Fitting a nanobody to the strands and helix of a PqqD family protein

The target, a PqqD family protein from Tistrella mobilis, posed a problem of mixed chemistry. Its site combined strands and a neighbouring helix, with nonpolar side chains lying among acidic ones. A binder had to cover the greasy surface without stranding a charge or a backbone group away from a partner.

Target sequence: MARVTLDHVVVQKPDILSARAEREILAMDEETGNCFAMGGSGAVIWEAAETPVRIRDICTHLQRRYRIDEASCTSQTLAYVDDLVAEGMLLIVPETE

Starting nanobody: QVQLVESGGGLVQAGGSLRLSCAASGSGLNIKGMGWYRQAPGKQRELVAVILGGILTHYADSVEGRSTISSDNAKNTVYLQLSSLKPEDTAVYYCNAWIQLSPDQMKPRQYWGQGTQVTVSS

In silico complex, binder last:
Amino acid sequence: MARVTLDHVVVQKPDILSARAEREILAMDEETGNCFAMGGSGAVIWEAAETPVRIRDICTHLQRRYRIDEASCTSQTLAYVDDLVAEGMLLIVPETE
Amino acid sequence: QVQLVESGGGLVQAGGSLRLSCAASGSGLNIKGMGWYRQAPGKQRELVAVILGGILTHYADSVEGRSTISSDNAKNTVYLQLSSLKPEDTAVYYCNAWIQLSPDQMKPRQYWGQGTQVTVSS
Repeated sequence: MARVTLDHVVVQKPDILSARAEREILAMDEETGNCFAMGGSGAVIWEAAETPVRIRDICTHLQRRYRIDEASCTSQTLAYVDDLVAEGMLLIVPETE
Repeated sequence: QVQLVESGGGLVQAGGSLRLSCAASGSGLNIKGMGWYRQAPGKQRELVAVILGGILTHYADSVEGRSTISSDNAKNTVYLQLSSLKPEDTAVYYCNAWIQLSPDQMKPRQYWGQGTQVTVSS
């Protein structure tokens, strides 16, 4: 079960080291040693969270950009964001509803 | 499979320099980053330096200004040049690499070398 919903607001954990390398974003949390390689829509999701963003708004942006159906976009976005939250790369902003 | 082999450690006088090398062995490796950690006796392992994508370098405050990390991507090798060495730099230095095993893997797997001892005497 995903820990996140479309109504959650997420933001990148502060002080993540990141670099854009040709077709992807590489990000590292030096506190944990975890590294992430985010290409395609994953890079778009990551970049959207540079400031607090509602997951529903990320889904809307991806649907427009990639012309994919709403159900697939929602499922994949929620799964991707949930993985990043579970790994401590994205934070859920408190008191969002 | 993947092996990381460090070299270049040893005994050096304070104020001296060392160059550490680490090569990742294996075919078709999709290495996303390489780095160096160190661990002194009784201390936790700490980051020394990392290079992501062969382009972004980052250094721990304790070695900023006296270390240089670089890579040779064709040889899957990372280097760490340490200068102005201090007794506090005495530690086992571990190479690590983040390697993506499949194209859809968001979190590359982390691999570690066996470590190489660096001892700085006064």

Residues are numbered sequentially along each chain, without an antibody numbering scheme, and mutations always refer to the binder. All structures were computed, and every effect on binding was a judgement drawn from a model's assessment of the interface, with nothing measured.

Initially, the binder's CDR1 reached target Glu24, its CDR2 lay against target Leu17 to Ala19 and Met28, and its CDR3 ran along target Gly33 to Ala37 beside the helix. Each mutant was made from, and compared with, the best design so far, called the working design.

K32R+M106L came out ahead in the prediction and became the working design. Binder Arg32 kept the salt bridge to target Glu24 and the contact with Leu26, but lost Ala37. Binder Leu106 retained the packing on target Phe36 and Leu84 and the backbone hydrogen bond to Ala37, giving up Tyr80 and Asp83. This mutant alone could not show which mutation helped.

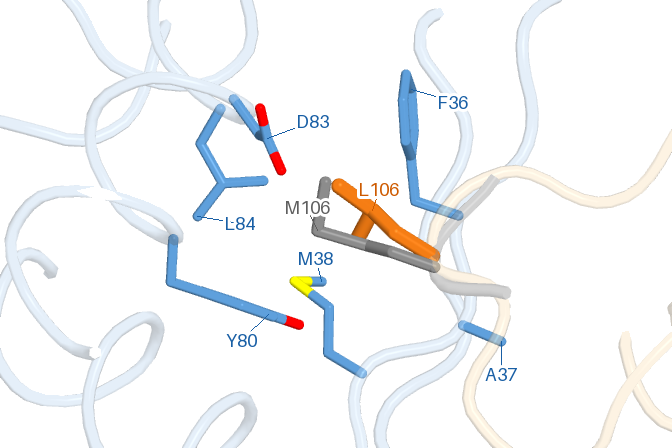
M106L beside target Phe36, Ala37 and Leu84, with the old side chain gray, the new one orange and target residues blue. Throughout, dashed lines are the polar contacts of just the one model drawn; a bond that most other predictions lack is treated as absent in the text.

L56I+L106Y was expected to reduce affinity sharply. The model could not place the binder reliably, so there were no new contacts to read. Binder Leu56 had covered target Leu17, Ser18 and Ala19. Altered branching there, or a large phenol ring beside target Phe36, could have been responsible.

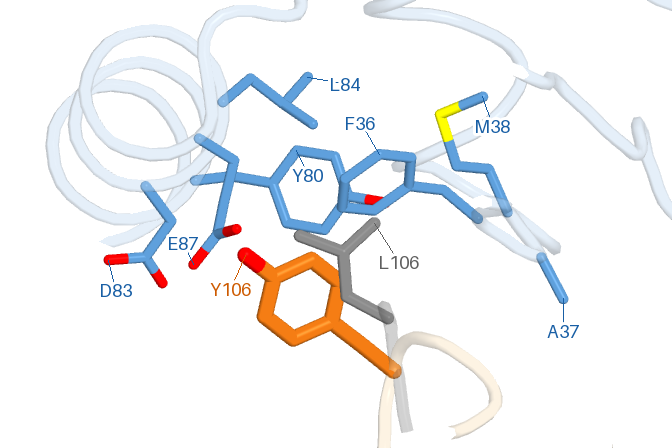
L106Y with target Phe36, Tyr80, Asp83 and Leu84.

With R32Y+L56M, predicted affinity fell steeply, again without a dependable pose. Tyrosine could not supply the positive charge that had paired with target Glu24, while methionine put a more flexible chain against target Leu17 to Ala19. Their effects could not be separated.

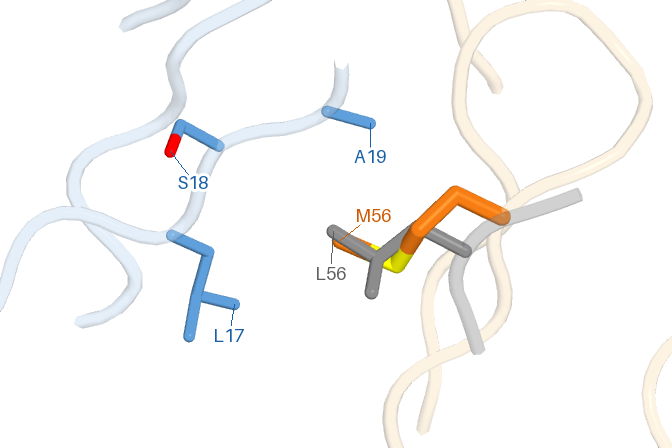
L56M with target Leu17, Ser18 and Ala19.

V50A+Q110S left the binder much less likely to bind, by the model. Binder Ala50 still touched target Met28, but with less hydrocarbon than valine had offered. Binder Gln110 had only grazed target Gly33, and serine made no lasting contact. Thinner cover over the methionine was a plausible cause, though unproven in a double mutant.

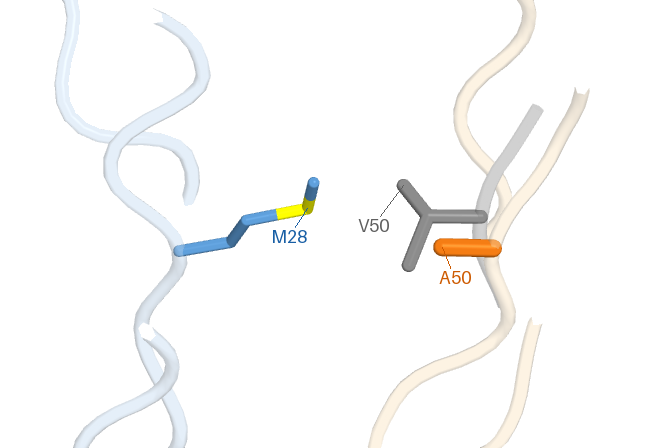
V50A with target Met28.

L106V made the modelled interface deteriorate badly, and no trustworthy pose emerged. Valine is nonpolar like leucine, but shorter and branched next to the backbone. It may have been unable to reach target Phe36 and Leu84 while the main chain bonded to Ala37.

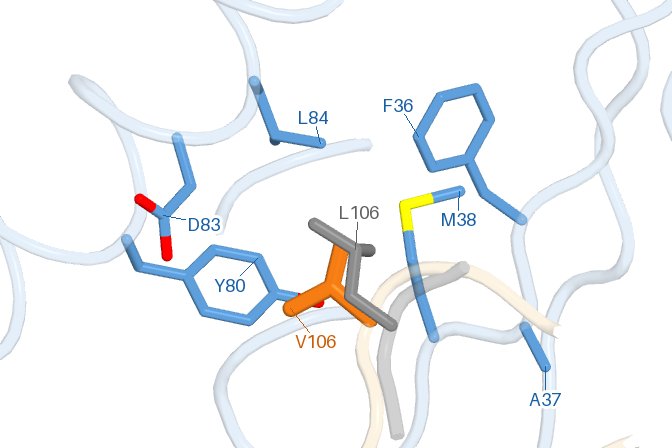
L106V with target Phe36, Ala37 and Leu84.

G53V came out behind in the prediction. Like glycine, valine only brushed target Leu26. Elsewhere, binder Tyr37 gained a hydrogen bond to the backbone of target Thr32, but binder His58 lost its hydrogen bond to target Glu30, and binder Leu47 left that glutamate too. Valine seemed to shift the fit while adding little packing of its own.

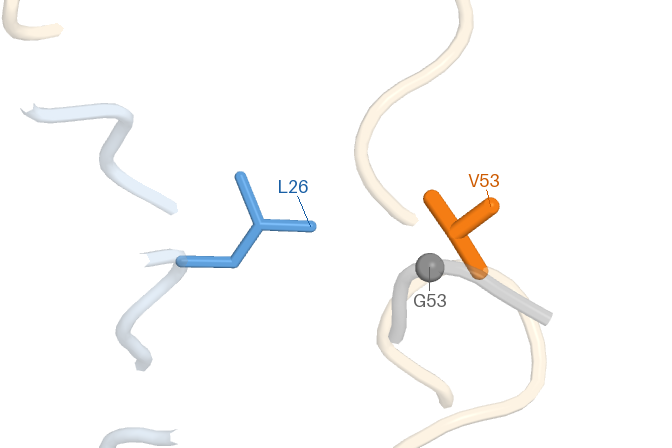
G53V with target Leu26.

Predicted affinity dropped heavily with K107I. Binder Lys107 had lain against target Asn34, Phe36 and Glu87, forming a salt bridge with the glutamate. Isoleucine kept touching Phe36 and Glu87, but lost Asn34 and the charge pair. A hydrocarbon beside an uncompensated carboxylate was the likely cost.

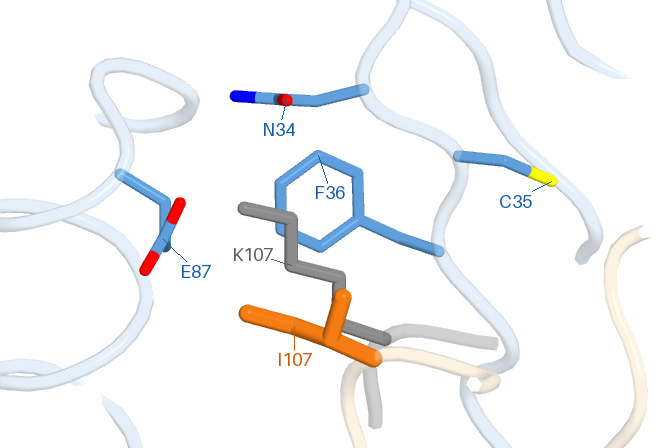
K107I with target Asn34, Phe36 and Glu87.

W98V fell far behind in the prediction. Binder Trp98 had packed on target Met28 and Cys35 and hydrogen-bonded to the backbone of Gly33. Valine retained only Cys35, and binder Leu56 also slipped off target Leu17 and Ser18. New hydrogen bonds from binder Tyr37 to the target backbone apparently could not replace the indole, which offers both a broad face and a donor.

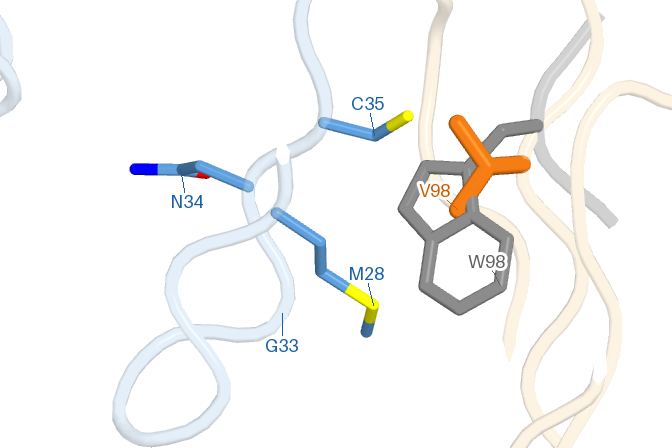
W98V with target Met28, Gly33 and Cys35.

L106R was expected to weaken binding greatly, and the model found no convincing placement. Although target Asp83 lay nearby, leucine's actual packing partners had been Phe36 and Leu84. A charged guanidinium group probably suited that nonpolar patch poorly.

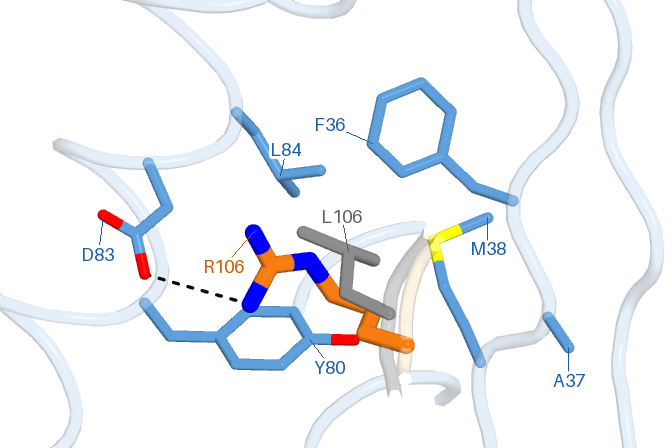
L106R with target Phe36, Asp83 and Leu84.

For P108N, the modelled interface deteriorated severely. Binder Pro108 had rested on target Cys35 and Phe36. Asparagine, which has the backbone NH that proline lacks, kept Cys35 and added a main-chain hydrogen bond to it, but lost Phe36. The new bond seemed not to repay the loss of nonpolar contact and of proline's rigidity.

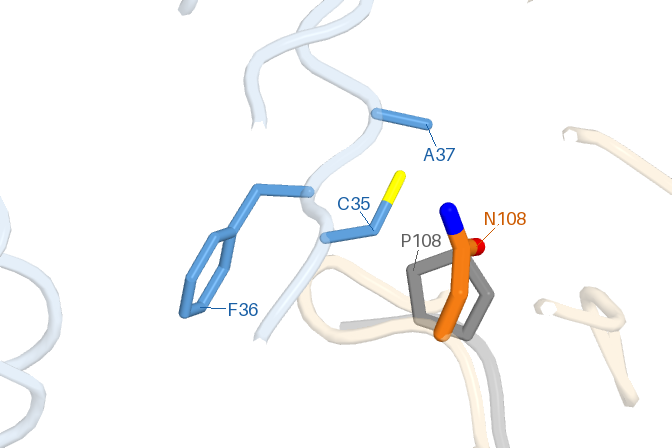
P108N with target Cys35 and Phe36.

I55R+K107Y was far less likely to bind, by the model, and had no reliable pose. Binder Ile55 had lightly touched target Ala19 and Arg20, so arginine may have brought like charges together. Tyrosine also removed the charge that paired with target Glu87, which recalled K107I, but neither mutation was isolated.

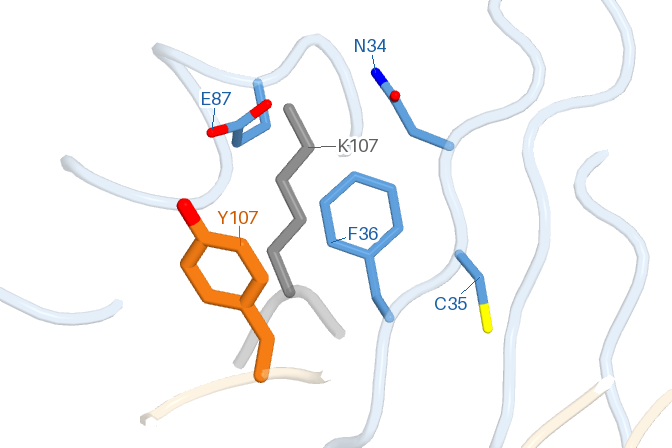
K107Y, laid onto the earlier design's pose, with target Asn34, Phe36 and Glu87.

G53T+L56I lowered predicted affinity drastically, leaving the binding position uncertain. Both mutations introduced branching next to the CDR2 backbone, one near target Leu26 and the other over Leu17 to Ala19. The loop may have tolerated that poorly, although either mutation could have dominated.

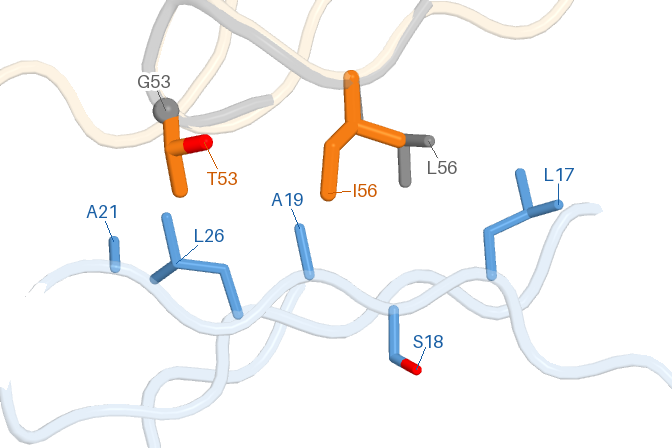
L56I+G53T, laid onto the earlier design's pose, with target Leu17, Ser18, Ala19 and Leu26.

R32W+V50W came out far behind in the prediction, with no credible complex to inspect. One indole displaced the charged partner of target Glu24, and the other replaced a compact valine against target Met28. Lost charge pairing and crowding were both reasonable suspects.

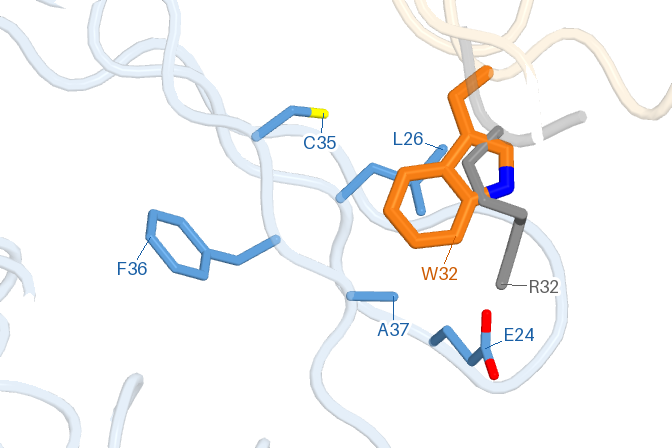
R32W with target Glu24, Leu26 and Ala37.

With R32K, predicted affinity rose, and this mutant became the working design. Binder Lys32 kept the salt bridge to target Glu24 and the packing on Leu26, and regained Ala37, perhaps because its slimmer tip fitted better. The design now differed from the start only by M106L, so the earlier gain could be credited to the leucine.

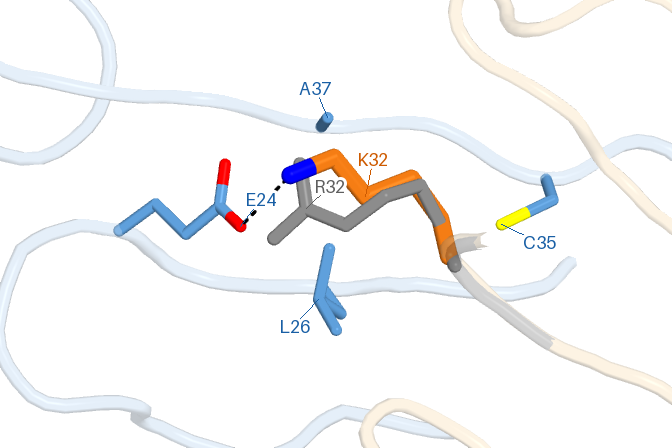
R32K with target Glu24, Leu26 and Ala37.

G53V, tried on this new background, was expected to reduce affinity. Valine again made only glancing contact with target Leu26, while binder Leu52 gained packing there. This time the contacts with target Glu30 survived, so their loss could not be the general explanation. Backbone strain was possible, but the contacts did not settle it.

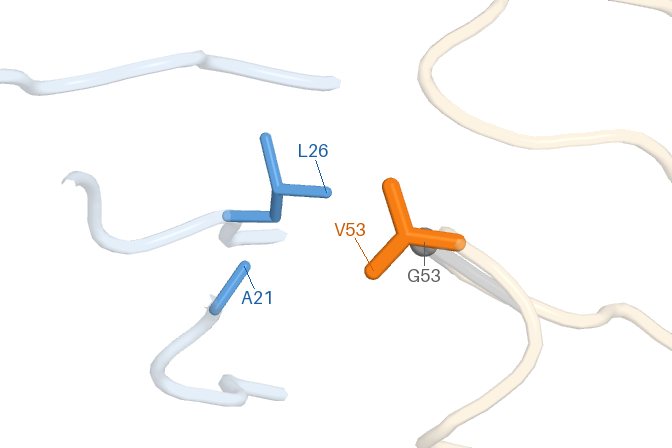
G53V with target Ala21 and Leu26.

P108L improved the modelled interface and was carried into the working design. On this background, binder Pro108 had packed only on target Phe36. Leucine kept that contact, added Cys35 and formed a backbone hydrogen bond with it. Asparagine had made the same bond but lost Phe36, which suggested that the position needed the bond and nonpolar packing together.

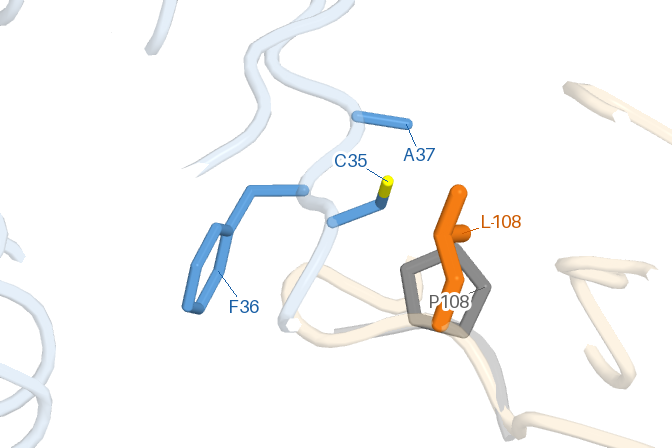
P108L with target Cys35, Phe36 and Ala37.

L106F+L108Y was expected to reduce affinity greatly. Both backbone hydrogen bonds persisted, but binder Phe106 traded target Met38, which leucine had now reached, for Asp83, and binder Tyr108 traded target Phe36 for Ala37. Binder Lys32 also lost its salt bridge to target Glu24. Together, the rings appeared to push the binder out of its former fit.

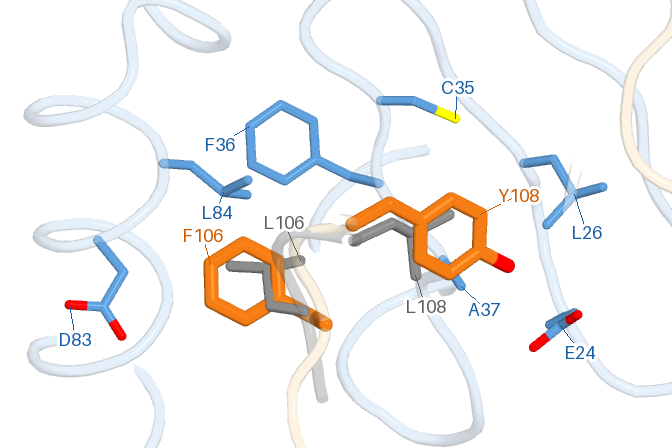
L106F+L108Y with target Glu24, Cys35, Phe36, Ala37, Asp83 and Leu84.

G53R left predicted affinity essentially unchanged, and the working design was retained. Where glycine had scarcely met target Leu26, arginine packed on Ala21 and Leu26 and formed salt bridges with Glu22 and Glu24. Binder Ile55, however, lost target Ala19. That loss and the cost of desolvating charges may have cancelled the gains. Size alone evidently did not explain valine's result.

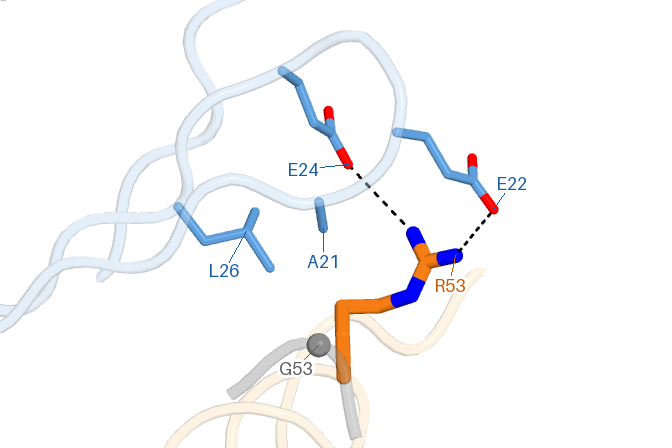
G53R with target Ala21, Glu22, Glu24 and Leu26.

L56S+L108R sent predicted affinity down steeply. Binder Ser56 only skimmed target Ser18 and Ala19, where leucine had packed. Binder Arg108 still lay on target Cys35 and Phe36 but lacked the backbone hydrogen bond, and binder Leu106 lost target Met38. Both nonpolar contact regions seemed weakened, so neither mutation could take the blame alone.

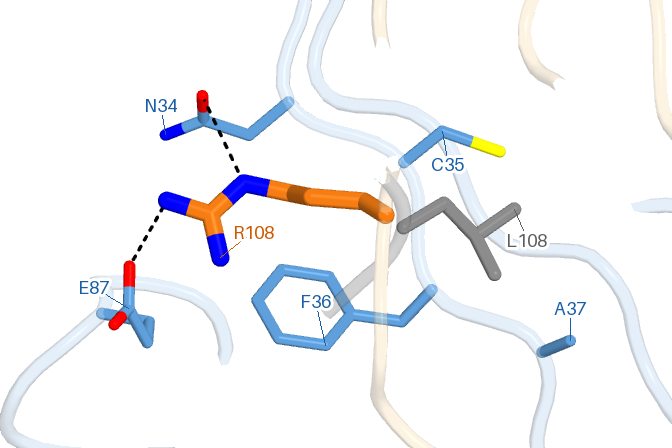
L108R with target Cys35, Phe36 and Glu87.

The best design overall was therefore the starting nanobody with M106L+P108L. It came out far ahead of the start in the prediction, and its interface was modelled with confidence.

Final sequence: QVQLVESGGGLVQAGGSLRLSCAASGSGLNIKGMGWYRQAPGKQRELVAVILGGILTHYADSVEGRSTISSDNAKNTVYLQLSSLKPEDTAVYYCNAWIQLSPDQLKLRQYWGQGTQVTVSS

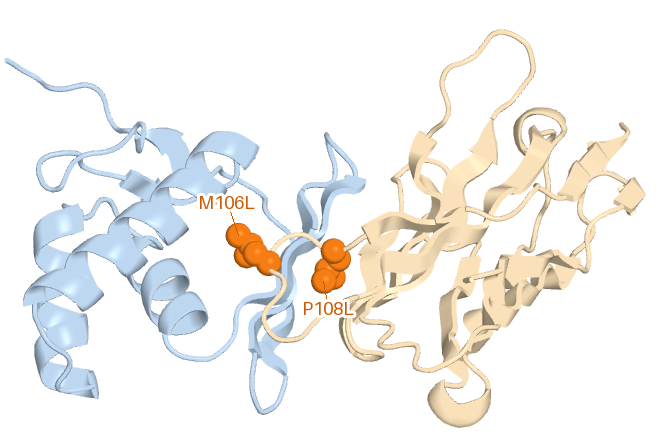
The final complex, with the target pale blue, the binder pale orange and the side chains changed by M106L+P108L as orange spheres.

The predictions favored a CDR3 that paired its backbone with the target's strand at Cys35 and Ala37 while leucines at binder positions 106 and 108 covered target Phe36. They also favored tryptophan at binder position 98, against target Met28, Cys35 and Gly33, and lysines at binder positions 32 and 107, opposite target Glu24 and Glu87. Binder Val50 on target Met28 and binder Leu56 on target Ser18 and Ala19 appeared worth keeping, though they were changed only in double mutants. Binder His58, bonded to target Glu30, was never varied.

The predictions disfavored valine or arginine at binder position 106, asparagine at 108, valine at 53 or 98, loss of the charge at 107, and aromatic rings at 106 and 108 together. Extra salt bridges from position 53 brought no net advantage. By the model, this target wanted medium-sized aliphatic side chains around its phenylalanine, hydrogen bonds along its strand, and positive charges facing the two flanking glutamates.